Client: The target is UPF0310 protein DMF59_16400, from an Acidobacteriota bacterium.

Target sequence: MRYWINTVSRDHVQTGVEGGFTQADHGKETRLKRLAKGDRIVFYSPRTDKKFTAIGEVVDDTPYEAETGWRRRMNFLASSEAAIQPLIEQLEFIRDKKSWGFPFRRGFFEIAESDFNTIARAMGTLE

Starting minibinder: NSEILLLIFKIIFIRIVKKMKKDEDNDEAEDKLFKLVENGGLSSDQIREFEKFQDEIAEEYGIENSFE

In silico complex, binder last:
């Protein structure tokens, strides 16, 4: 089981939650093939939001093609949004606290289980 | 020299975007570039300059930027 961050605007997060999916940037299949069934994804909405806005689990075995691009099926977990600012000092993947936003410029990336748990607790999903 | 490193990172990013426009797989190269930028000894101002450059190139090439 692996843990991921996907950086996604709030509107696109909402579309994915309503449809039960996550879609790759530019519709690319190859990025979605990195995901395995059971992997967990936390969605970060940048810029004016600066919040983790959704959390879910990958539930399909392989990417599927939709009209607008390639997707993975998701089971979105009950959660509340969590601002990143209180978490910056606790997140291991944020190595430079002065440039804390830079890791998210990768868009879609793997994180440690400890970082996922920190975020999931803040979102009320993990006990 | 961090100014020279910043220029090199910008050039590499342009090459990655050009590969993306040709539907070439560049995920590994992109991950490596961003790790190098983060760990390359750049100042916070130089990191912000790279971020601004990323946004400008994405707009120039008509690429959806999920960070936007």
């Amino acid at each position: 089981m692996r843990y991921w961050i996907n950086t996604v605007s709030r509107d696109h997060v909402q579309t994915g939650v309503e449809g039960g999916f996550t879609q790759a940037d530019h519709g690319k299949e190859t990025r979605l093939k990195r995901l395995a069934k059971g992997d967990r994804i936390v969605f970060y909405s940048p810029r004016t939001d600066k919040k983790f806005t959704a959390i879910g689990e990958v539930v399909d075995d392989t990417p599927y093609e939709a009209e607008t691009g390639w997707r993975r099926r998701m089971n979105f977990l009950a959660s509340s949004e969590a601002a990143i600012q209180p978490l910056i000092e606790q997140l291991e993947f944020i190595r430079d606290k002065k440039s804390w936003g830079f890791p998210f410029r990768r868009g879609f990336f793997e994180i440690a289980e400890s970082d996922f748990n920190t975020i999931a607790r803040a979102m009320g999903t993990l006990e | 020299n961090s100014e020279i490193l910043l220029l090199i990172f910008k050039i590499i990013f342009i090459r990655i975007v050009k590969k993306m426009k040709k539907d070439e797989d560049n995920d590994e190269a992109e991950d490596k570039l961003f790790k190098l930028v983060e760990n390359g000894g750049l100042s916070s101002d130089q990191i912000r300059e790279f971020e601004k450059f990323q946004d400008e190139i994405a707009e120039e090439y008509g690429i959806e930027n999920s960070f936007e």

Consultant: All structures and outcomes here are computed rather than measured, so any verdict on binding is a prediction from a modeled interface score.

Client: The first trial makes the substitution Ser66Pro in the binder's tail loop. What does it do?

Consultant: Ser66 donates a hydrogen bond to the backbone of target Thr7. The proline version ranks better and becomes the reference. Its ring rests against target Thr7 and Gly107, and since proline also restricts the backbone, it may hold a floppy tail in place.

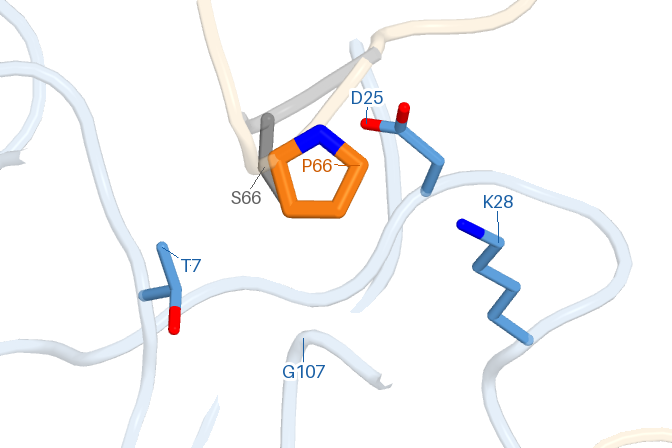
Ser66Pro near target Thr7 and Gly107, with the old side chain in gray, the new one in orange and target residues in blue. Throughout, dashed lines are the polar contacts of just the one model drawn; only those that persist from model to model count as bonds in the text.

Client: What about Phe34Lys, in the binder's second helix?

Consultant: Phe34 lies against target Phe102, Arg105 and Arg106. Lysine is predicted to be very harmful, and the complex has no reliable placement. The likely cost is twofold: an aromatic surface disappears, and a positive charge arrives beside two arginines.

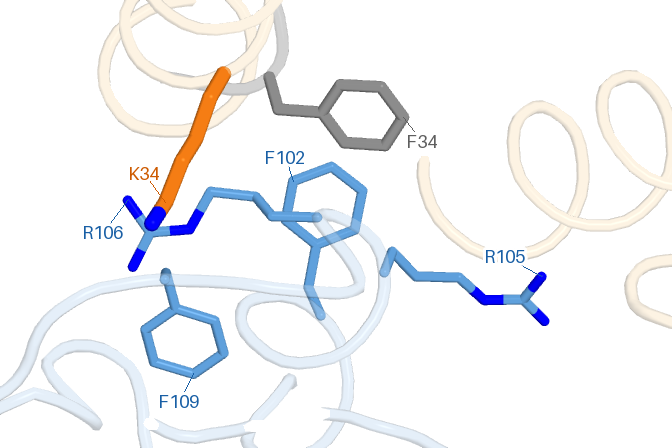
Phe34Lys laid onto the earlier design's pose, with target Phe102, Arg105 and Arg106.

Client: Back in the tail, how does Phe67Trp fare?

Consultant: Phe67 touches target Pro46, Arg47, Phe104 and Arg105, and its backbone hydrogen-bonds to Arg47. Tryptophan is inferior by the score, so phenylalanine stays. The new ring reaches only Arg105, while binder Asp55 loses its salt bridge to target Arg47. The double ring may be too bulky to settle here.

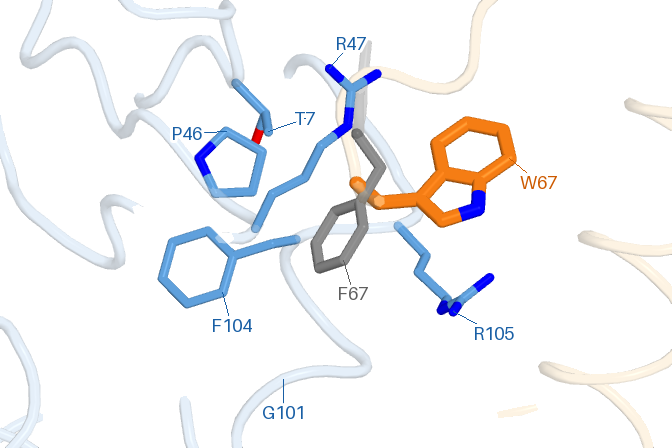
Phe67Trp among target Pro46, Arg47, Phe104 and Arg105.

Client: And Glu64Asp, in the same loop?

Consultant: Binder Glu64 sits against target Asp25, like charge beside like charge. The substitution is predicted to be harmless but brings no gain, and is left out. Aspartate keeps both the contact and the unfavorable pairing, which probably explains the tie.

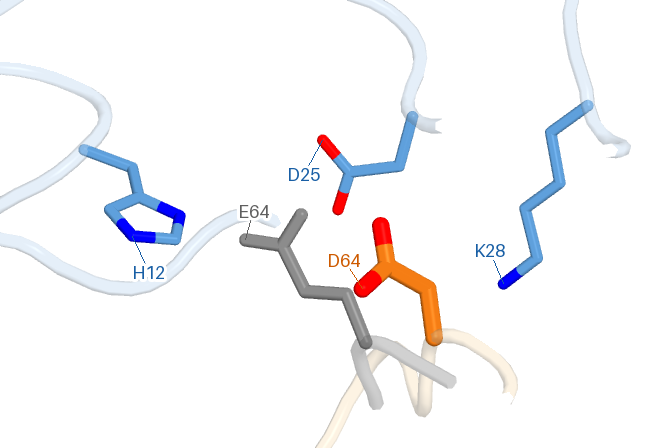
Glu64Asp near target His12, Asp25 and Lys28.

Client: Next is Glu51Arg, in the binder's third helix.

Consultant: Glu51 leans on target Phe102 and Arg105, holding the latter by a salt bridge and a backbone hydrogen bond. Arginine ranks far worse, with no trustworthy binding arrangement. Placing a positive charge against Arg105 plausibly turns attraction into repulsion.

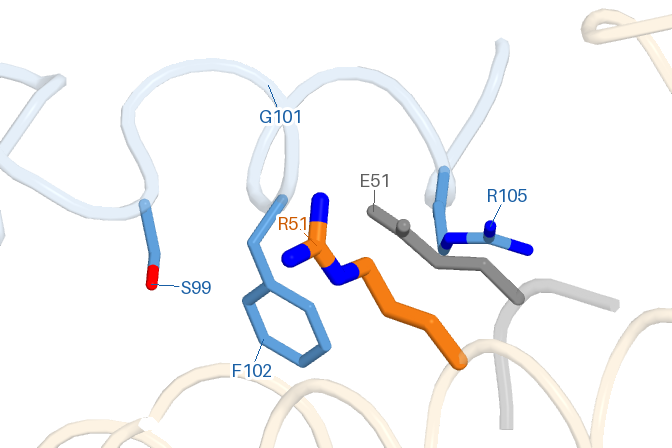
Glu51Arg beside target Gly101, Phe102 and Arg105.

Client: What happens when Ser44Tyr and Phe50Val go into that helix together?

Consultant: Ser44 only grazes target Lys98 and Ser99, while Phe50 presses on target Phe102. The pair is far inferior by the score, and the binder's position becomes uncertain. Tyrosine might crowd the edge of the site, or valine might leave Phe102 uncovered. This trial cannot separate the two.

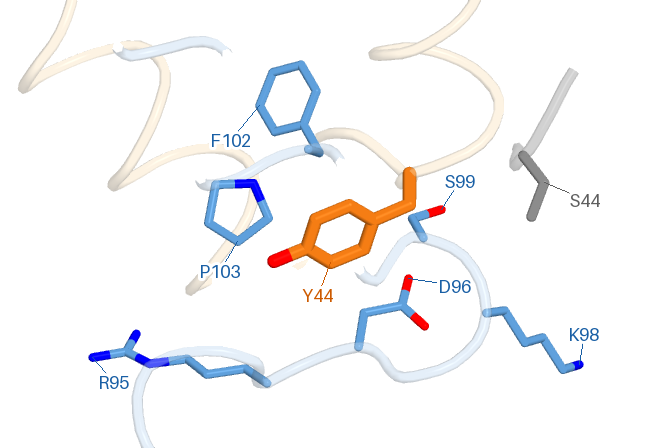
Ser44Tyr laid onto the earlier design's pose, near target Asp96, Lys98 and Ser99.

Client: How about Glu51Met?

Consultant: The reference still has Glu51, touching target Phe102 and salt-bridged to Arg105. Methionine is predicted to be helpful, and joins Pro66 in the new reference. It lies across target Gly101, Phe102 and Arg105 and keeps the backbone hydrogen bond. Binder Phe34 also trades its contact with target Arg105 for one with Pro103. The salt bridge is evidently dispensable: this position seems to prefer a flexible nonpolar chain, while rejecting arginine's positive charge.

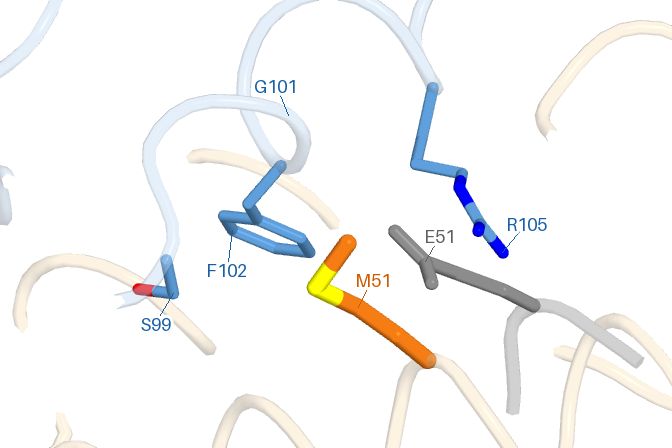
Glu51Met with target Ser99, Gly101, Phe102 and Arg105.

Client: What does Asp27Glu do in the binder's second helix?

Consultant: Asp27 rests on target Arg31 and forms a salt bridge with it. Glutamate ranks about level with the reference and is not kept. It still touches Arg31, now hydrogen-bonding to its backbone, and pairs its charge with target Arg34 instead. Binder Asn26 and Glu30 both lose their links to target Lys28, so gains and losses may cancel.

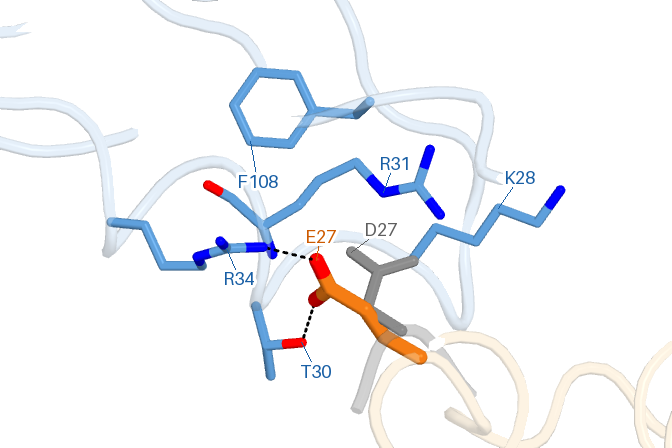
Asp27Glu near target Lys28, Arg31 and Arg34.

Client: And Lys35Asp combined with Asn65Pro?

Consultant: Binder Lys35, in the second helix, has no lasting target contact, and the backbone of tail residue Asn65 hydrogen-bonds to target Arg47. Together they are predicted to be harmless, with no advantage, so neither is carried forward. Asp35 gains a salt bridge to target Arg106, while Pro65 has no steady partner. One could be offsetting the other, but neither is tested alone.

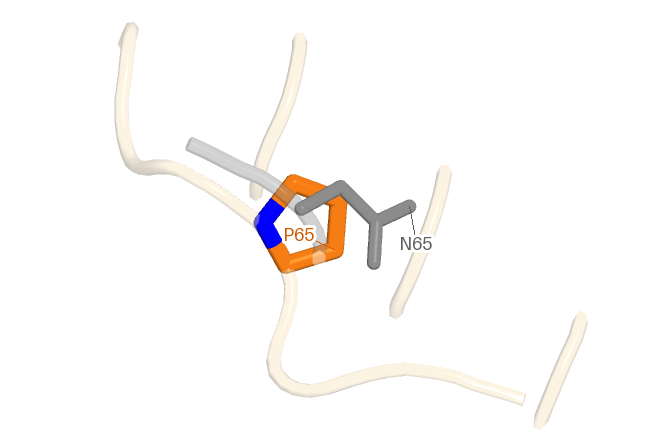
Asn65Pro, with no target residue close enough to be drawn.

Client: What about Met20Leu in the binder's first helix with Glu30Phe in the second?

Consultant: Met20 just brushes target Lys28, and Glu30 forms a salt bridge with that lysine. This combination ranks far worse. Leu20 does settle against Lys28, but Phe30 finds no steady partner, and binder Asn26 loses its hydrogen bond to the lysine. Stripping polar partners from Lys28 is a plausible cause, though the blame cannot be assigned to either substitution.

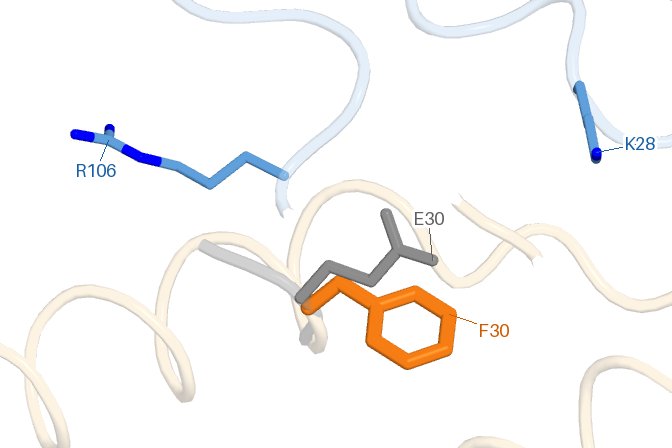
Glu30Phe near target Lys28 and Arg106.

Client: Returning to the tail, what does Phe67Tyr give?

Consultant: In the current reference, Phe67 touches target Thr7, Phe104 and Arg105. Tyrosine is neither superior nor inferior by the score, and phenylalanine remains. Tyr67 keeps the Arg105 contact and its backbone hydrogen-bonds to target Arg47, which also pairs with binder Asp55. Both tyrosine and tryptophan let go of Phe104, so that loss alone does not explain tryptophan's penalty. A single ring may simply fit more easily.

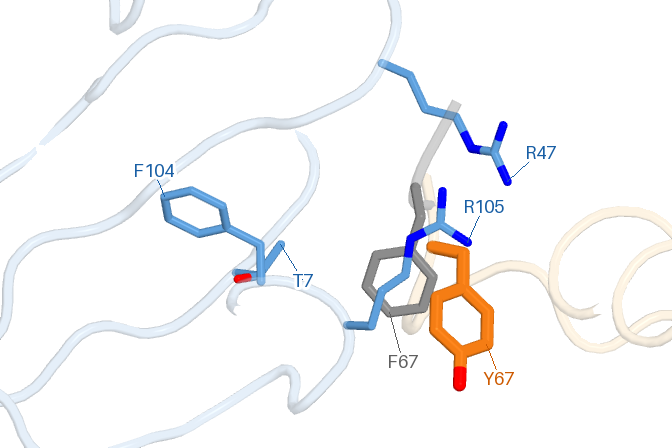
Phe67Tyr with target Thr7, Arg47, Phe104 and Arg105.

Client: How does Arg48Phe do in the binder's third helix?

Consultant: Arg48 hydrogen-bonds to the backbone of target Lys98. The prediction is that phenylalanine is harmless, without any benefit, so it is not adopted. The ring lies against target Lys98 and Ser99, apparently replacing the hydrogen bond with packing of similar worth.

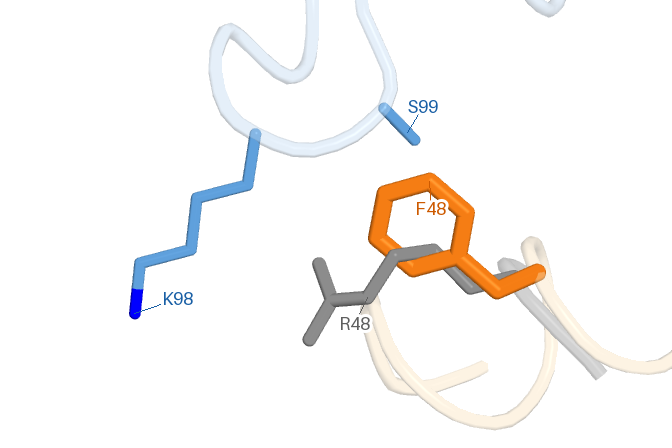
Arg48Phe beside target Lys98 and Ser99.

Client: And Asp23Gly together with Glu68His?

Consultant: Asp23, in the loop between the binder's first two helices, skims target His26 and Gly27. Glu68, the binder's end residue, touches target Arg47 and shares a backbone-to-backbone hydrogen bond with it. The pair is superior by the score, and both enter the reference. Gly23 scarcely reaches Gly27, and His68 only brushes target Arg47 and Arg105. These contacts do not explain the gain, and neither substitution can be credited separately.

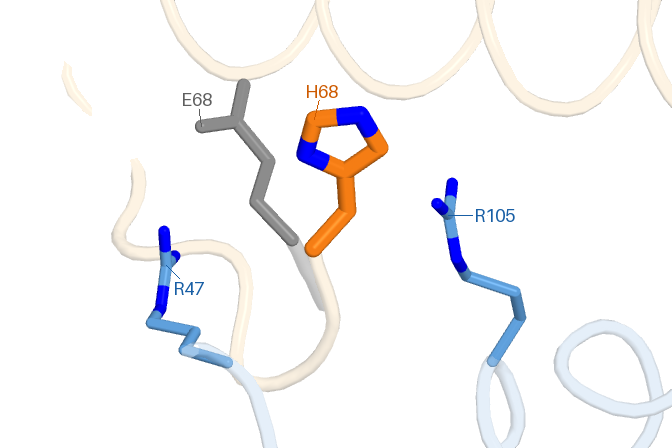
Glu68His near target Arg47 and Arg105.

Client: What does Asp27Glu do on this new background?

Consultant: Here Asp27 forms salt bridges with both target Lys28 and Arg31, and rests on the latter. This time glutamate ranks worse, so aspartate stays. Glu27 pairs only with target Arg34, and binder Phe67 loses touch with target Arg105. Aspartate now has more to lose, which may be why a previously neutral substitution carries a cost.

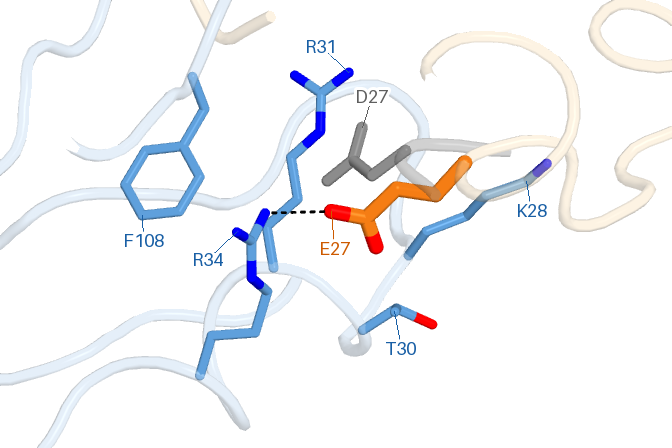
Asp27Glu on the updated reference, with target Lys28, Arg31 and Arg34.

Client: What about Val37Lys in the binder's second helix?

Consultant: Val37 sits against target Phe102. Lysine is predicted to be very harmful. It still touches Phe102, but binder Phe34 comes away from target Phe102 and Pro103, and binder Asp31 loses its salt bridge to target Arg106. A long, charged side chain probably unsettles the nonpolar cluster around it.

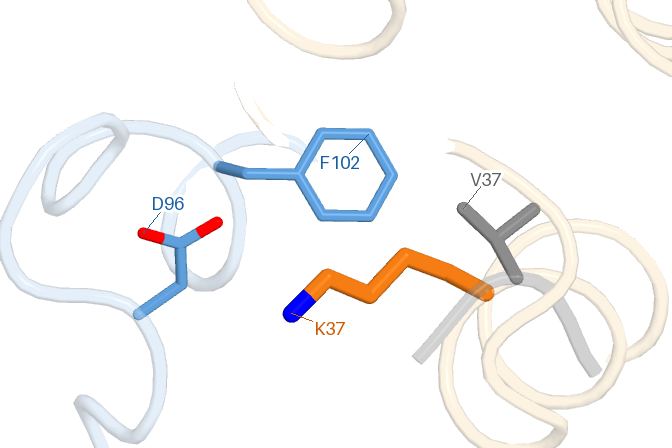
Val37Lys near target Asp96 and Phe102.

Client: And Phe50Leu on its own?

Consultant: Binder Phe50 is another partner of target Phe102. By the score, leucine is far inferior. It hardly reaches Phe102, and binder Gln54 no longer lies against target Arg105. Being nonpolar seems insufficient here, with the ring's reach likely needed too. That fits the earlier result with Phe50Val, without clearing Ser44Tyr.

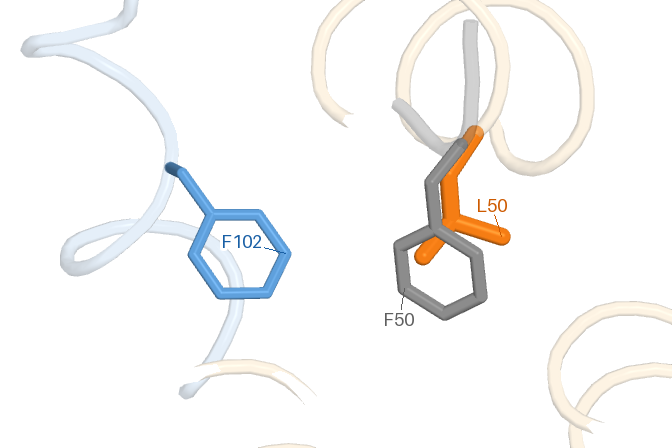
Phe50Leu beside target Phe102.

Client: How does Val37Phe compare?

Consultant: It replaces the same compact valine next to target Phe102, and ranks far worse. Phe37 keeps that contact, but binder Phe34 loses target Pro103, Asp27 loses its salt bridge to target Arg31, and Glu38 shifts from target Arg95 to Arg106. Since lysine and phenylalanine both do badly, limited room is a likelier shared cause than charge.

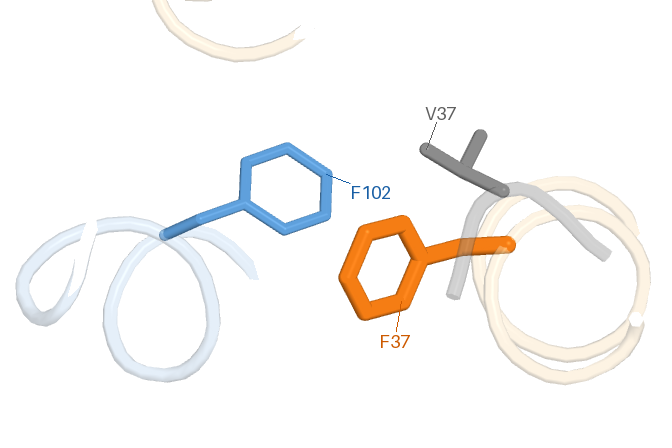
Val37Phe beside target Phe102.

Client: Which design comes out best overall?

Consultant: The one carrying Asp23Gly, Glu51Met, Ser66Pro and Glu68His. It ranks far better than the start and has a confidently predicted interface, though whether it really binds is unknown.

Final sequence: NSEILLLIFKIIFIRIVKKMKKGEDNDEAEDKLFKLVENGGLSSDQIREFMKFQDEIAEEYGIENPFH

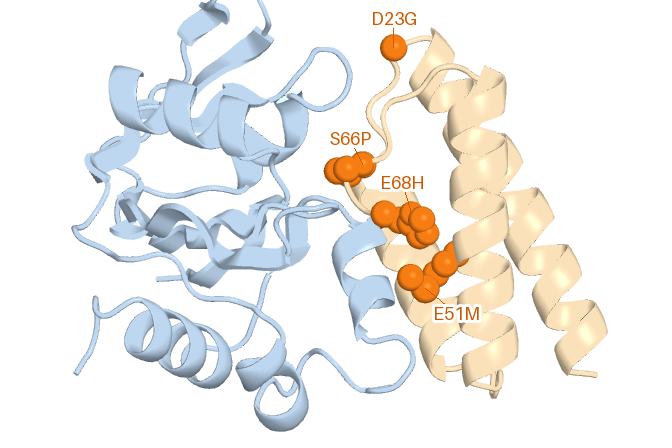
The whole final complex, with the target in pale blue, the binder in pale orange and side chains that differ from the start as orange spheres.

Client: So what does this target want from a binder?

Consultant: The predictions favor a closely fitted nonpolar cluster around target Phe102. The binder supplies aromatic rings at Phe34 and Phe50, a small branched side chain at Val37, and a flexible, uncharged Met51 that also reaches target Gly101 and Arg105. Ile47 contributes too, though it is never varied.

Around that cluster, the modeled interface meets positive target residues with binder acids: Asp27 with Lys28 and Arg31, Glu30 with Lys28, Asp31 with Arg106, Glu38 with Arg95, and Asp55 with Arg105. Of these, only position 27 is varied alone, and the shorter aspartate is the safer choice. In the binder's tail, the predictions favor proline at 66, against target Thr7, and a single aromatic ring at 67, against Arg105. Positions 48 and 64 tolerate the substitutions tried.

They argue against positive charge at binder positions 34 and 51, a larger side chain at 37, a smaller one at 50, and tryptophan at 67. Near target Phe102, fit appears to matter more than an individual salt bridge.